User: An exposed phenylalanine sits on a helix of this Comamonadaceae glutathione peroxidase, among aliphatic and charged side chains. How does my antibody Fv meet that site?

The target sequence is: MTNTTERPALPDHLSIDPRSPHHVAAVFEHDIGIRFNDKERMDVEEYCVSEGWIKVPAGKTVDRKGKPLLIKLKGKVEAFYR

The starting Fv is: VH: QVQLKQSDAELVKPGASVKISCKASGYTFTYAKVHWVKQKPEQGLDWIGYIRLHNGKTKYNEKFKDKVTLTADKSSSTASMHLNSLTSEDSAVYFCKRTQFFGEYWGQGTTLTVSS VL: DILMTQSHKFMSTSVGDRVSITCKASQDIDNRLAWYQQKPGRSPKVLIYSASNRLTGVPDRFTGSGSGTDFTLTISNVQSEDLTDYFCQQYYSKPLTFGVGTKLELK

Folding the sequences together gives this model.
């Protein structure tokens, strides 16, 4: 019995936004962690490992649908299942 | 900022059922998990289980499987925990907690007192 | 189920001291351990994930270490607001399980 054989590989580029072409619903059935510059972050909404960036909320600002405005931070990105 | 508001404290008689709710306000991520945790003063914390808001999928601690039912209403961002057949052993503070990769947020706790 | 053991229910310290709180898992949990702080009448607050990763907003005086079965939360330069409860939680496997806690109190 192992959880790793039942979990799809984490994509290089992933977004929590269901409208994004980078949204992969199957991976969100599992707990995902993101390290950025070797520190775990709990506010990541989109990442790309090969291009080395994450997108995170820009403070408390939201759009008309309540979605936070995002900023891109460049650095080392690691994605993993917890 | 996401805030979780739990329903008020309950005083109930043995054998009754109770429903404790947990409503999120502010920004809400659709794939969030809502965990439930039981805390008794001398026994520490027990993980009850979780429910995913978007599809209602649950995972239960076997210890609570026959005691607890978890439900979720995505449109109101509300998760609920139903406890049946209450006994004095169910008296505790119950917390909801939302987790996803943009944060961990806790409700304020709901005190349940089961007294004859 | 994985048993999480905190060998000291109480620890006495003074403001400015360094204190270490231990947590032992009944089996290898890799680094899948979180540390929580809980003040009286409040909900728990996570300080550390992955055994050693401090969350944003947690003071540098909190340090987590260990892997496998033996884990330590170290508080350097203890402040008066740190005199409260700390517990570990494993998330290696379900059911998720917690240590019973260590209360840090004034000497």

Model: With each chain numbered sequentially, that phenylalanine is target F28. Heavy F29 and F101 lie against it and target I16, while heavy K33, R52 and K57 form salt bridges with target D31 or E29. The light chain meets target M42 and R82. However plausible, all structures and binding effects here are computed rather than measured.

User: Heavy F29, in CDR-H1, touches target I16 and F28. Does heavy F29R gain or lose affinity?

Model: Neither; predicted affinity is about the same, so the starting design remains the reference for comparison. Arginine keeps only the I16 contact. Heavy Y27 gains a hydrogen bond to target E45 while heavy R52 loses its salt bridge, changes that may offset each other.

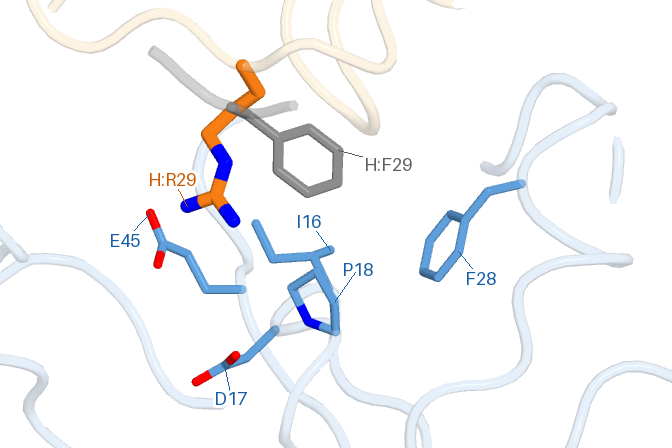
Heavy F29R near target I16 and F28, with the old side chain gray, the new one orange and target residues blue. Each close-up shows one of several predicted models, with close polar atoms joined by dashes; the text goes by what most predictions agree on, which may be fewer bonds.

User: Light N53, in CDR-L2, grazes target R35 and E40. Is binding preserved with light N53W?

Model: Preserved and improved, in the prediction, making this candidate the reference. Tryptophan rests against target R35 and D38, probably because its broad ring spans a gap that asparagine cannot. Light Y49 also gains contact with target E40, and light R54 no longer sits near the like-charged target K39, though heavy Y31 loses target H23.

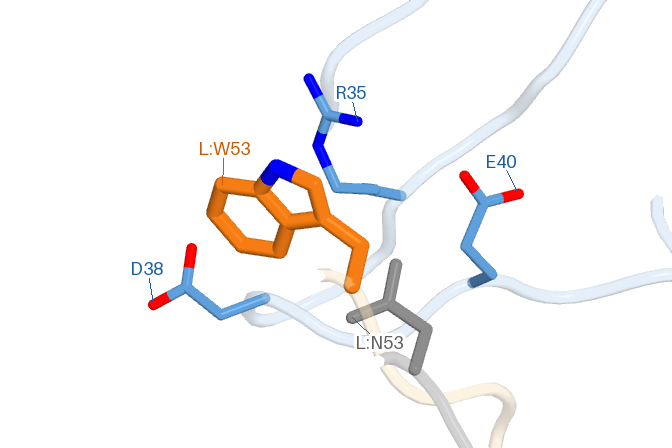
Light N53W beside target R35, D38 and E40.

User: Heavy Y27 in CDR-H1 contacts target I16 and P68, and heavy F101 in CDR-H3 contacts target I16, F28 and I32. How does heavy Y27T+F101L affect the bound state?

Model: The modelled bound state is destabilised, and the reference stands. Leucine keeps the same partners, but threonine has no lasting contact. Losing the tyrosine ring may be the cost, although neither substitution is tested alone.

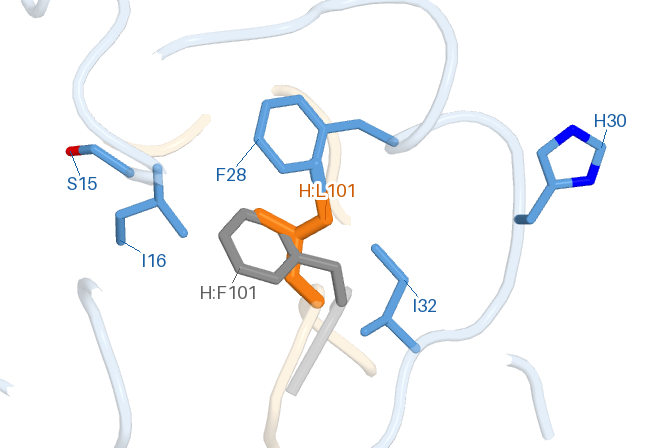
Heavy F101L with target I16, F28 and I32.

User: Heavy F29 meets target I16 and F28, while light L55 in CDR-L2 meets target E40 and M42. Is heavy F29I + light L55D expected to increase affinity?

Model: No; a large decrease is expected, so both are dropped. The Fv cannot be placed reliably, leaving no contacts to interpret. Aspartate beside target E40 could bring repulsion and remove nonpolar packing, but isoleucine may share the blame.

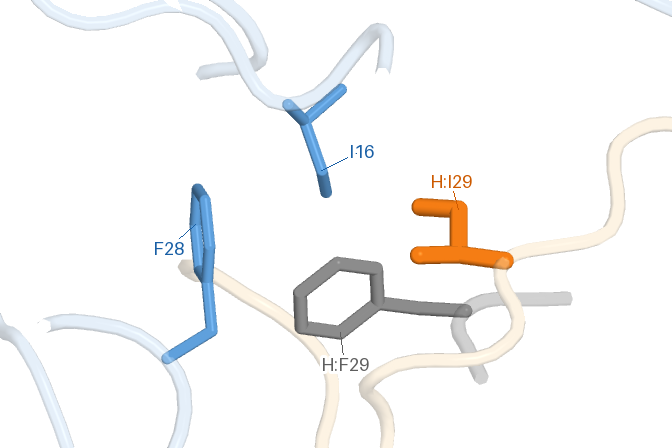
Heavy F29I with target I16 and F28.

User: Heavy Y31, in CDR-H1, leans on target F28. How would heavy Y31S change engagement?

Model: It weakens predicted engagement, and the reference is kept. Serine makes no stable contact, presumably being too short to replace the ring against F28.

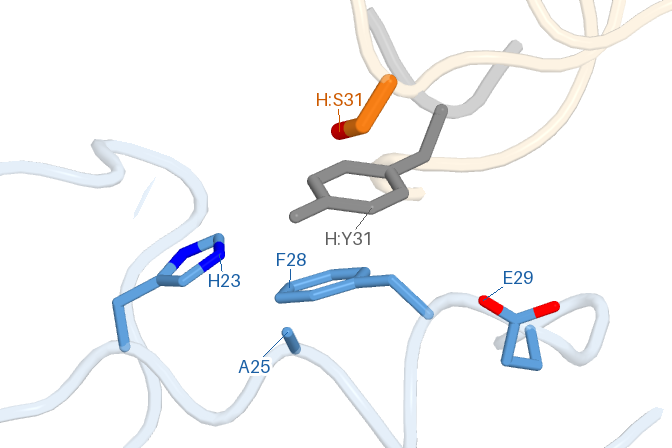
Heavy Y31S near target A25, F28 and E29.

User: Heavy R52, in CDR-H2, lies along target E29, pairing with its charge and hydrogen bonding to its backbone. Is heavy R52G worth pursuing?

Model: No, it is predicted to bind worse, so arginine stays. Glycine loses all those interactions, suggesting that this acidic spot suits a long, positive hydrogen bond donor.

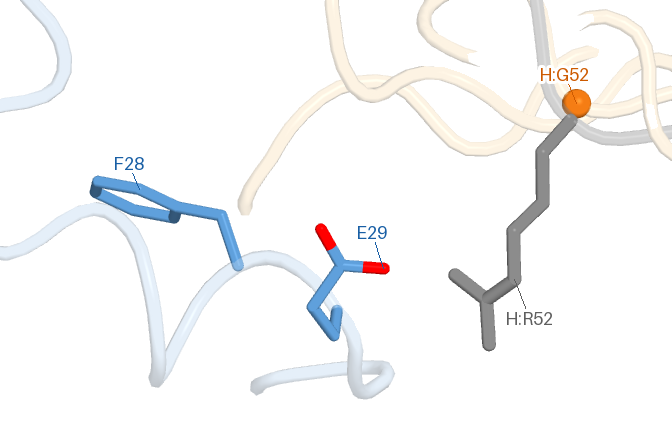
Heavy R52G beside target F28 and E29.

User: Heavy F102, in CDR-H3, nestles among target I16, I32, I34, V44 and Y47. Does heavy F102Y gain or lose affinity?

Model: It loses predicted affinity and is set aside. Tyrosine keeps I16 and V44 but trades the others for target M42 and D43, and light R54 loses a backbone hydrogen bond with target E40. The hydroxyl probably fits poorly in this greasy pocket and shifts the ring.

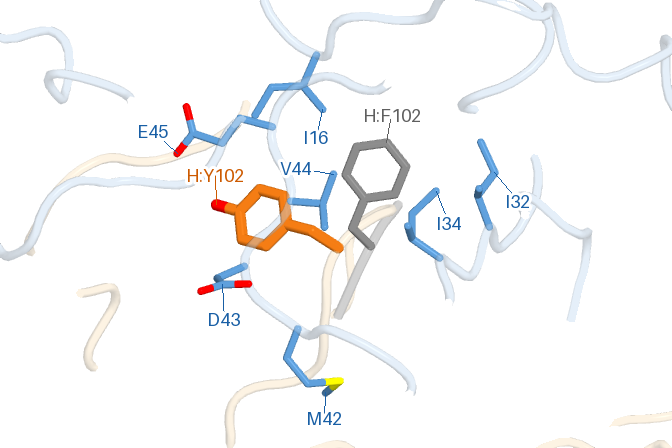
Heavy F102Y among target I16, I32, I34, M42, D43 and V44.

User: Heavy Y31 touches target F28, and heavy F101 touches target I16, F28 and I32. Is binding preserved with heavy Y31F+F101G?

Model: It is predicted to improve, and this candidate becomes the reference. Heavy F31 covers target A25, F28 and E29, while glycine only brushes the old partners. Removing bulk may let CDR-H3 settle closer, but this pair alone cannot show which substitution helps.

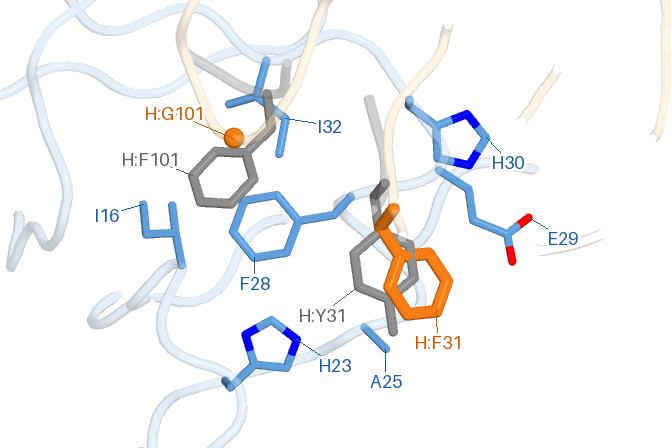
Heavy Y31F+F101G with target I16, A25, F28, E29 and I32.

User: Heavy F102 now contacts target L14 and F28 as well as its earlier pocket, and neighbouring heavy G103 skims target M42. What does heavy F102I+G103M do to the bound state?

Model: The computed bound state is greatly destabilised, so the reference holds. No trustworthy arrangement emerges to explain why. Isoleucine may fill the pocket poorly, methionine may crowd the loop, or both.

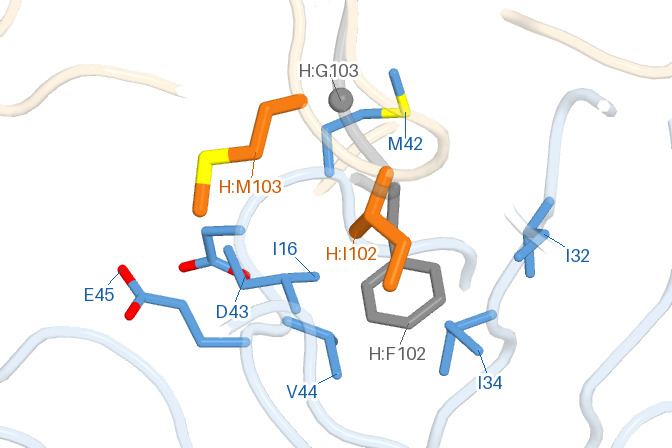
Heavy F102I+G103M with target I32, I34, M42 and V44.

User: Heavy F31 lies over target A25, F28 and E29. Is heavy F31Y expected to increase affinity?

Model: No; essentially no change is expected, and phenylalanine stays. Tyrosine makes the same contacts, so either ring seems to serve. This points to heavy F101G as the source of the earlier gain.

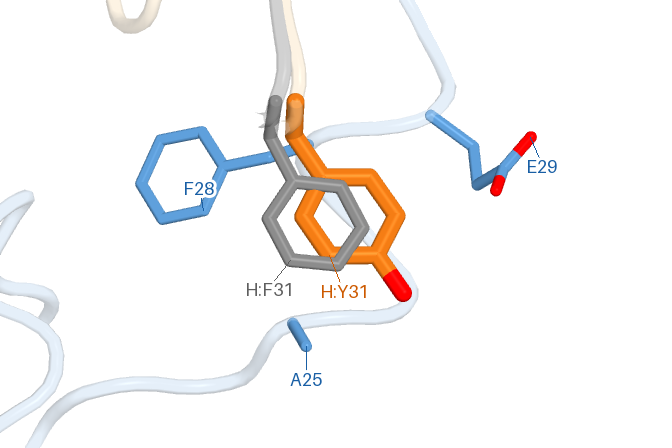
Heavy F31Y against target A25, F28 and E29.

User: Light R54, in CDR-L2, shares a backbone-to-backbone hydrogen bond with target E40. How would light R54Q change engagement?

Model: It strengthens modelled engagement and joins the reference. Glutamine keeps that bond and adds another to target K39. A neutral amide likely suits this lysine better than a positive arginine does.

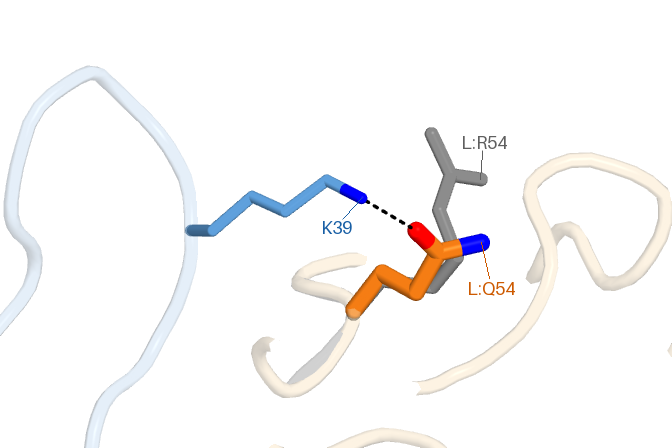
Light R54Q beside target K39.

User: Light R32, in CDR-L1, touches target R82 and sits near the positive target R7. Is light R32K worth pursuing?

Model: Not for binding, which is predicted to be about the same, so arginine remains. Lysine keeps the R82 contact without the close approach to R7, suggesting that this repulsion costs little.

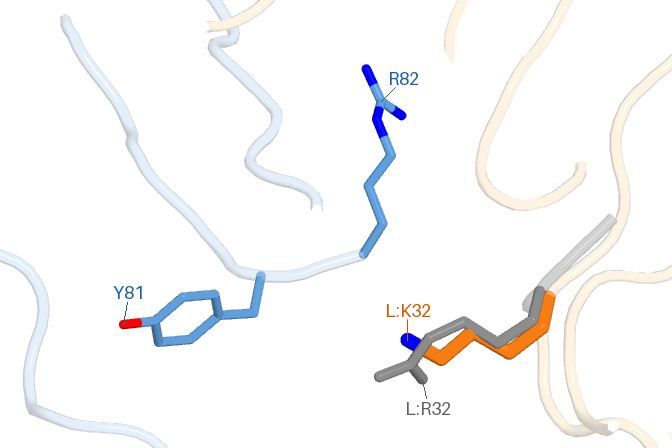
Light R32K near target Y81 and R82.

User: Heavy F29 now rests on target I16, and heavy H54 in CDR-H2 hardly reaches target E29. Does heavy F29Y+H54K gain or lose affinity?

Model: It gains predicted affinity, and both substitutions enter the reference. Tyrosine extends across target I16, D17 and P18, while lysine finds no steady partner. Heavy T99 gains a hydrogen bond to target D31, heavy Y27 swaps target E45 for G66, and heavy F31 swaps target A25 for I16, which heavy F102 releases. Broader packing could help, as could added positive charge near an acidic patch; their shares are unresolved.

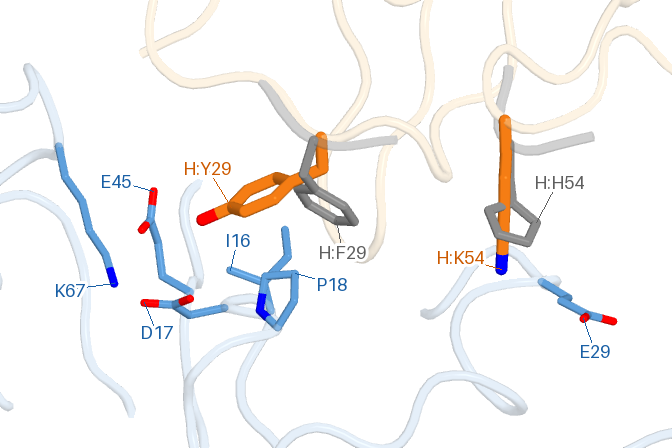
Heavy F29Y+H54K with target I16, D17, P18 and E29.

User: Light R32 is now left with only its proximity to target R7. Is binding preserved with light R32T?

Model: Yes, predicted binding is essentially preserved, and the reference is unchanged. Threonine makes no persistent contact, so this position appears to contribute little.

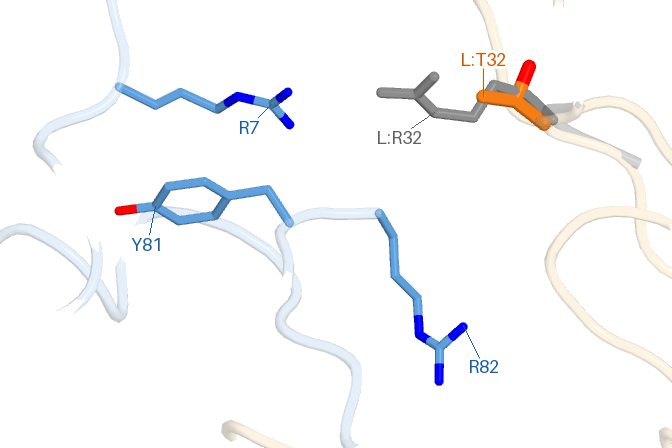
Light R32T near target R7, Y81 and R82.

User: Heavy Y29 spans target I16, D17 and P18, and light Q54 hydrogen bonds to target K39 and the E40 backbone. How does heavy Y29F + light Q54R affect the bound state?

Model: The predicted bound state is strongly destabilised, so neither is kept. Phenylalanine retains the same partners. Arginine keeps the backbone bond but replaces the K39 bond with a like-charge encounter. Heavy Y27, F31 and T99 also lose their respective contacts with target G66, I16 and D31. Repulsion fits the earlier result at light 54, though the missing hydroxyl may matter too.

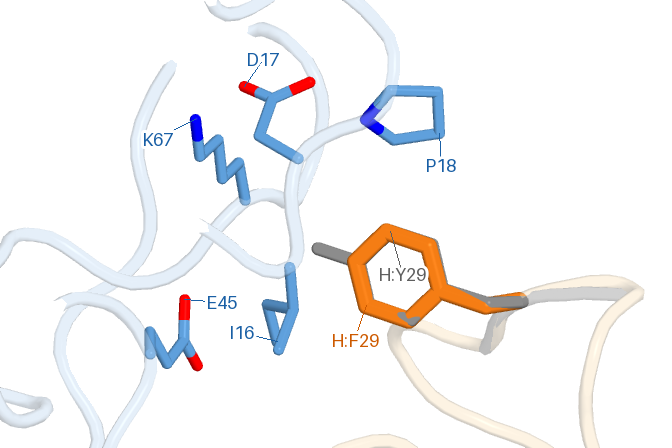
Heavy Y29F beside target I16, D17 and P18.

User: Which design comes out best overall?

Model: The one carrying heavy F29Y+Y31F+H54K+F101G and light N53W+R54Q. It is predicted to bind far better than the start, with a confidently modelled interface.

Its sequence is: VH: QVQLKQSDAELVKPGASVKISCKASGYTYTFAKVHWVKQKPEQGLDWIGYIRLKNGKTKYNEKFKDKVTLTADKSSSTASMHLNSLTSEDSAVYFCKRTQGFGEYWGQGTTLTVSS VL: DILMTQSHKFMSTSVGDRVSITCKASQDIDNRLAWYQQKPGRSPKVLIYSASWQLTGVPDRFTGSGSGTDFTLTISNVQSEDLTDYFCQQYYSKPLTFGVGTKLELK

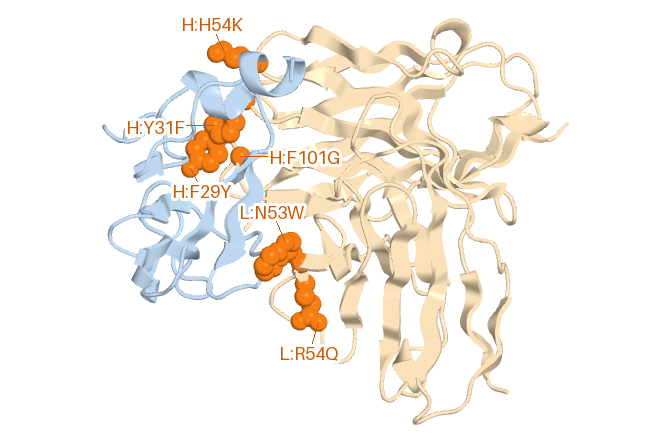
The whole final complex, with the target pale blue, the binder pale orange and side chains that differ from the start as orange spheres.

User: What does this target want from a binder?

Model: The predictions favor phenylalanine at heavy 102, in the hydrophobic pocket around target I32, I34 and V44, beside a glycine at heavy 101 whose backbone bonds to target I32. They also favor aromatic rings across CDR-H1: tyrosine at heavy 27 and 29, on the evidence of paired substitutions, and phenylalanine or tyrosine at heavy 31, against target F28.

Around that core, they favor arginine at heavy 52 for target E29, tryptophan at light 53 over target R35 and D38, and neutral glutamine at light 54 for target K39. Light 32 tolerates every side chain tried.

They disfavor a hydroxyl on the ring at heavy 102, very small residues at heavy 31 or 52, and positive charge beside target K39. Less certainly, since each comes paired with another substitution, they warn against an acid at light 55, isoleucine at heavy 102 and bulk at heavy 103.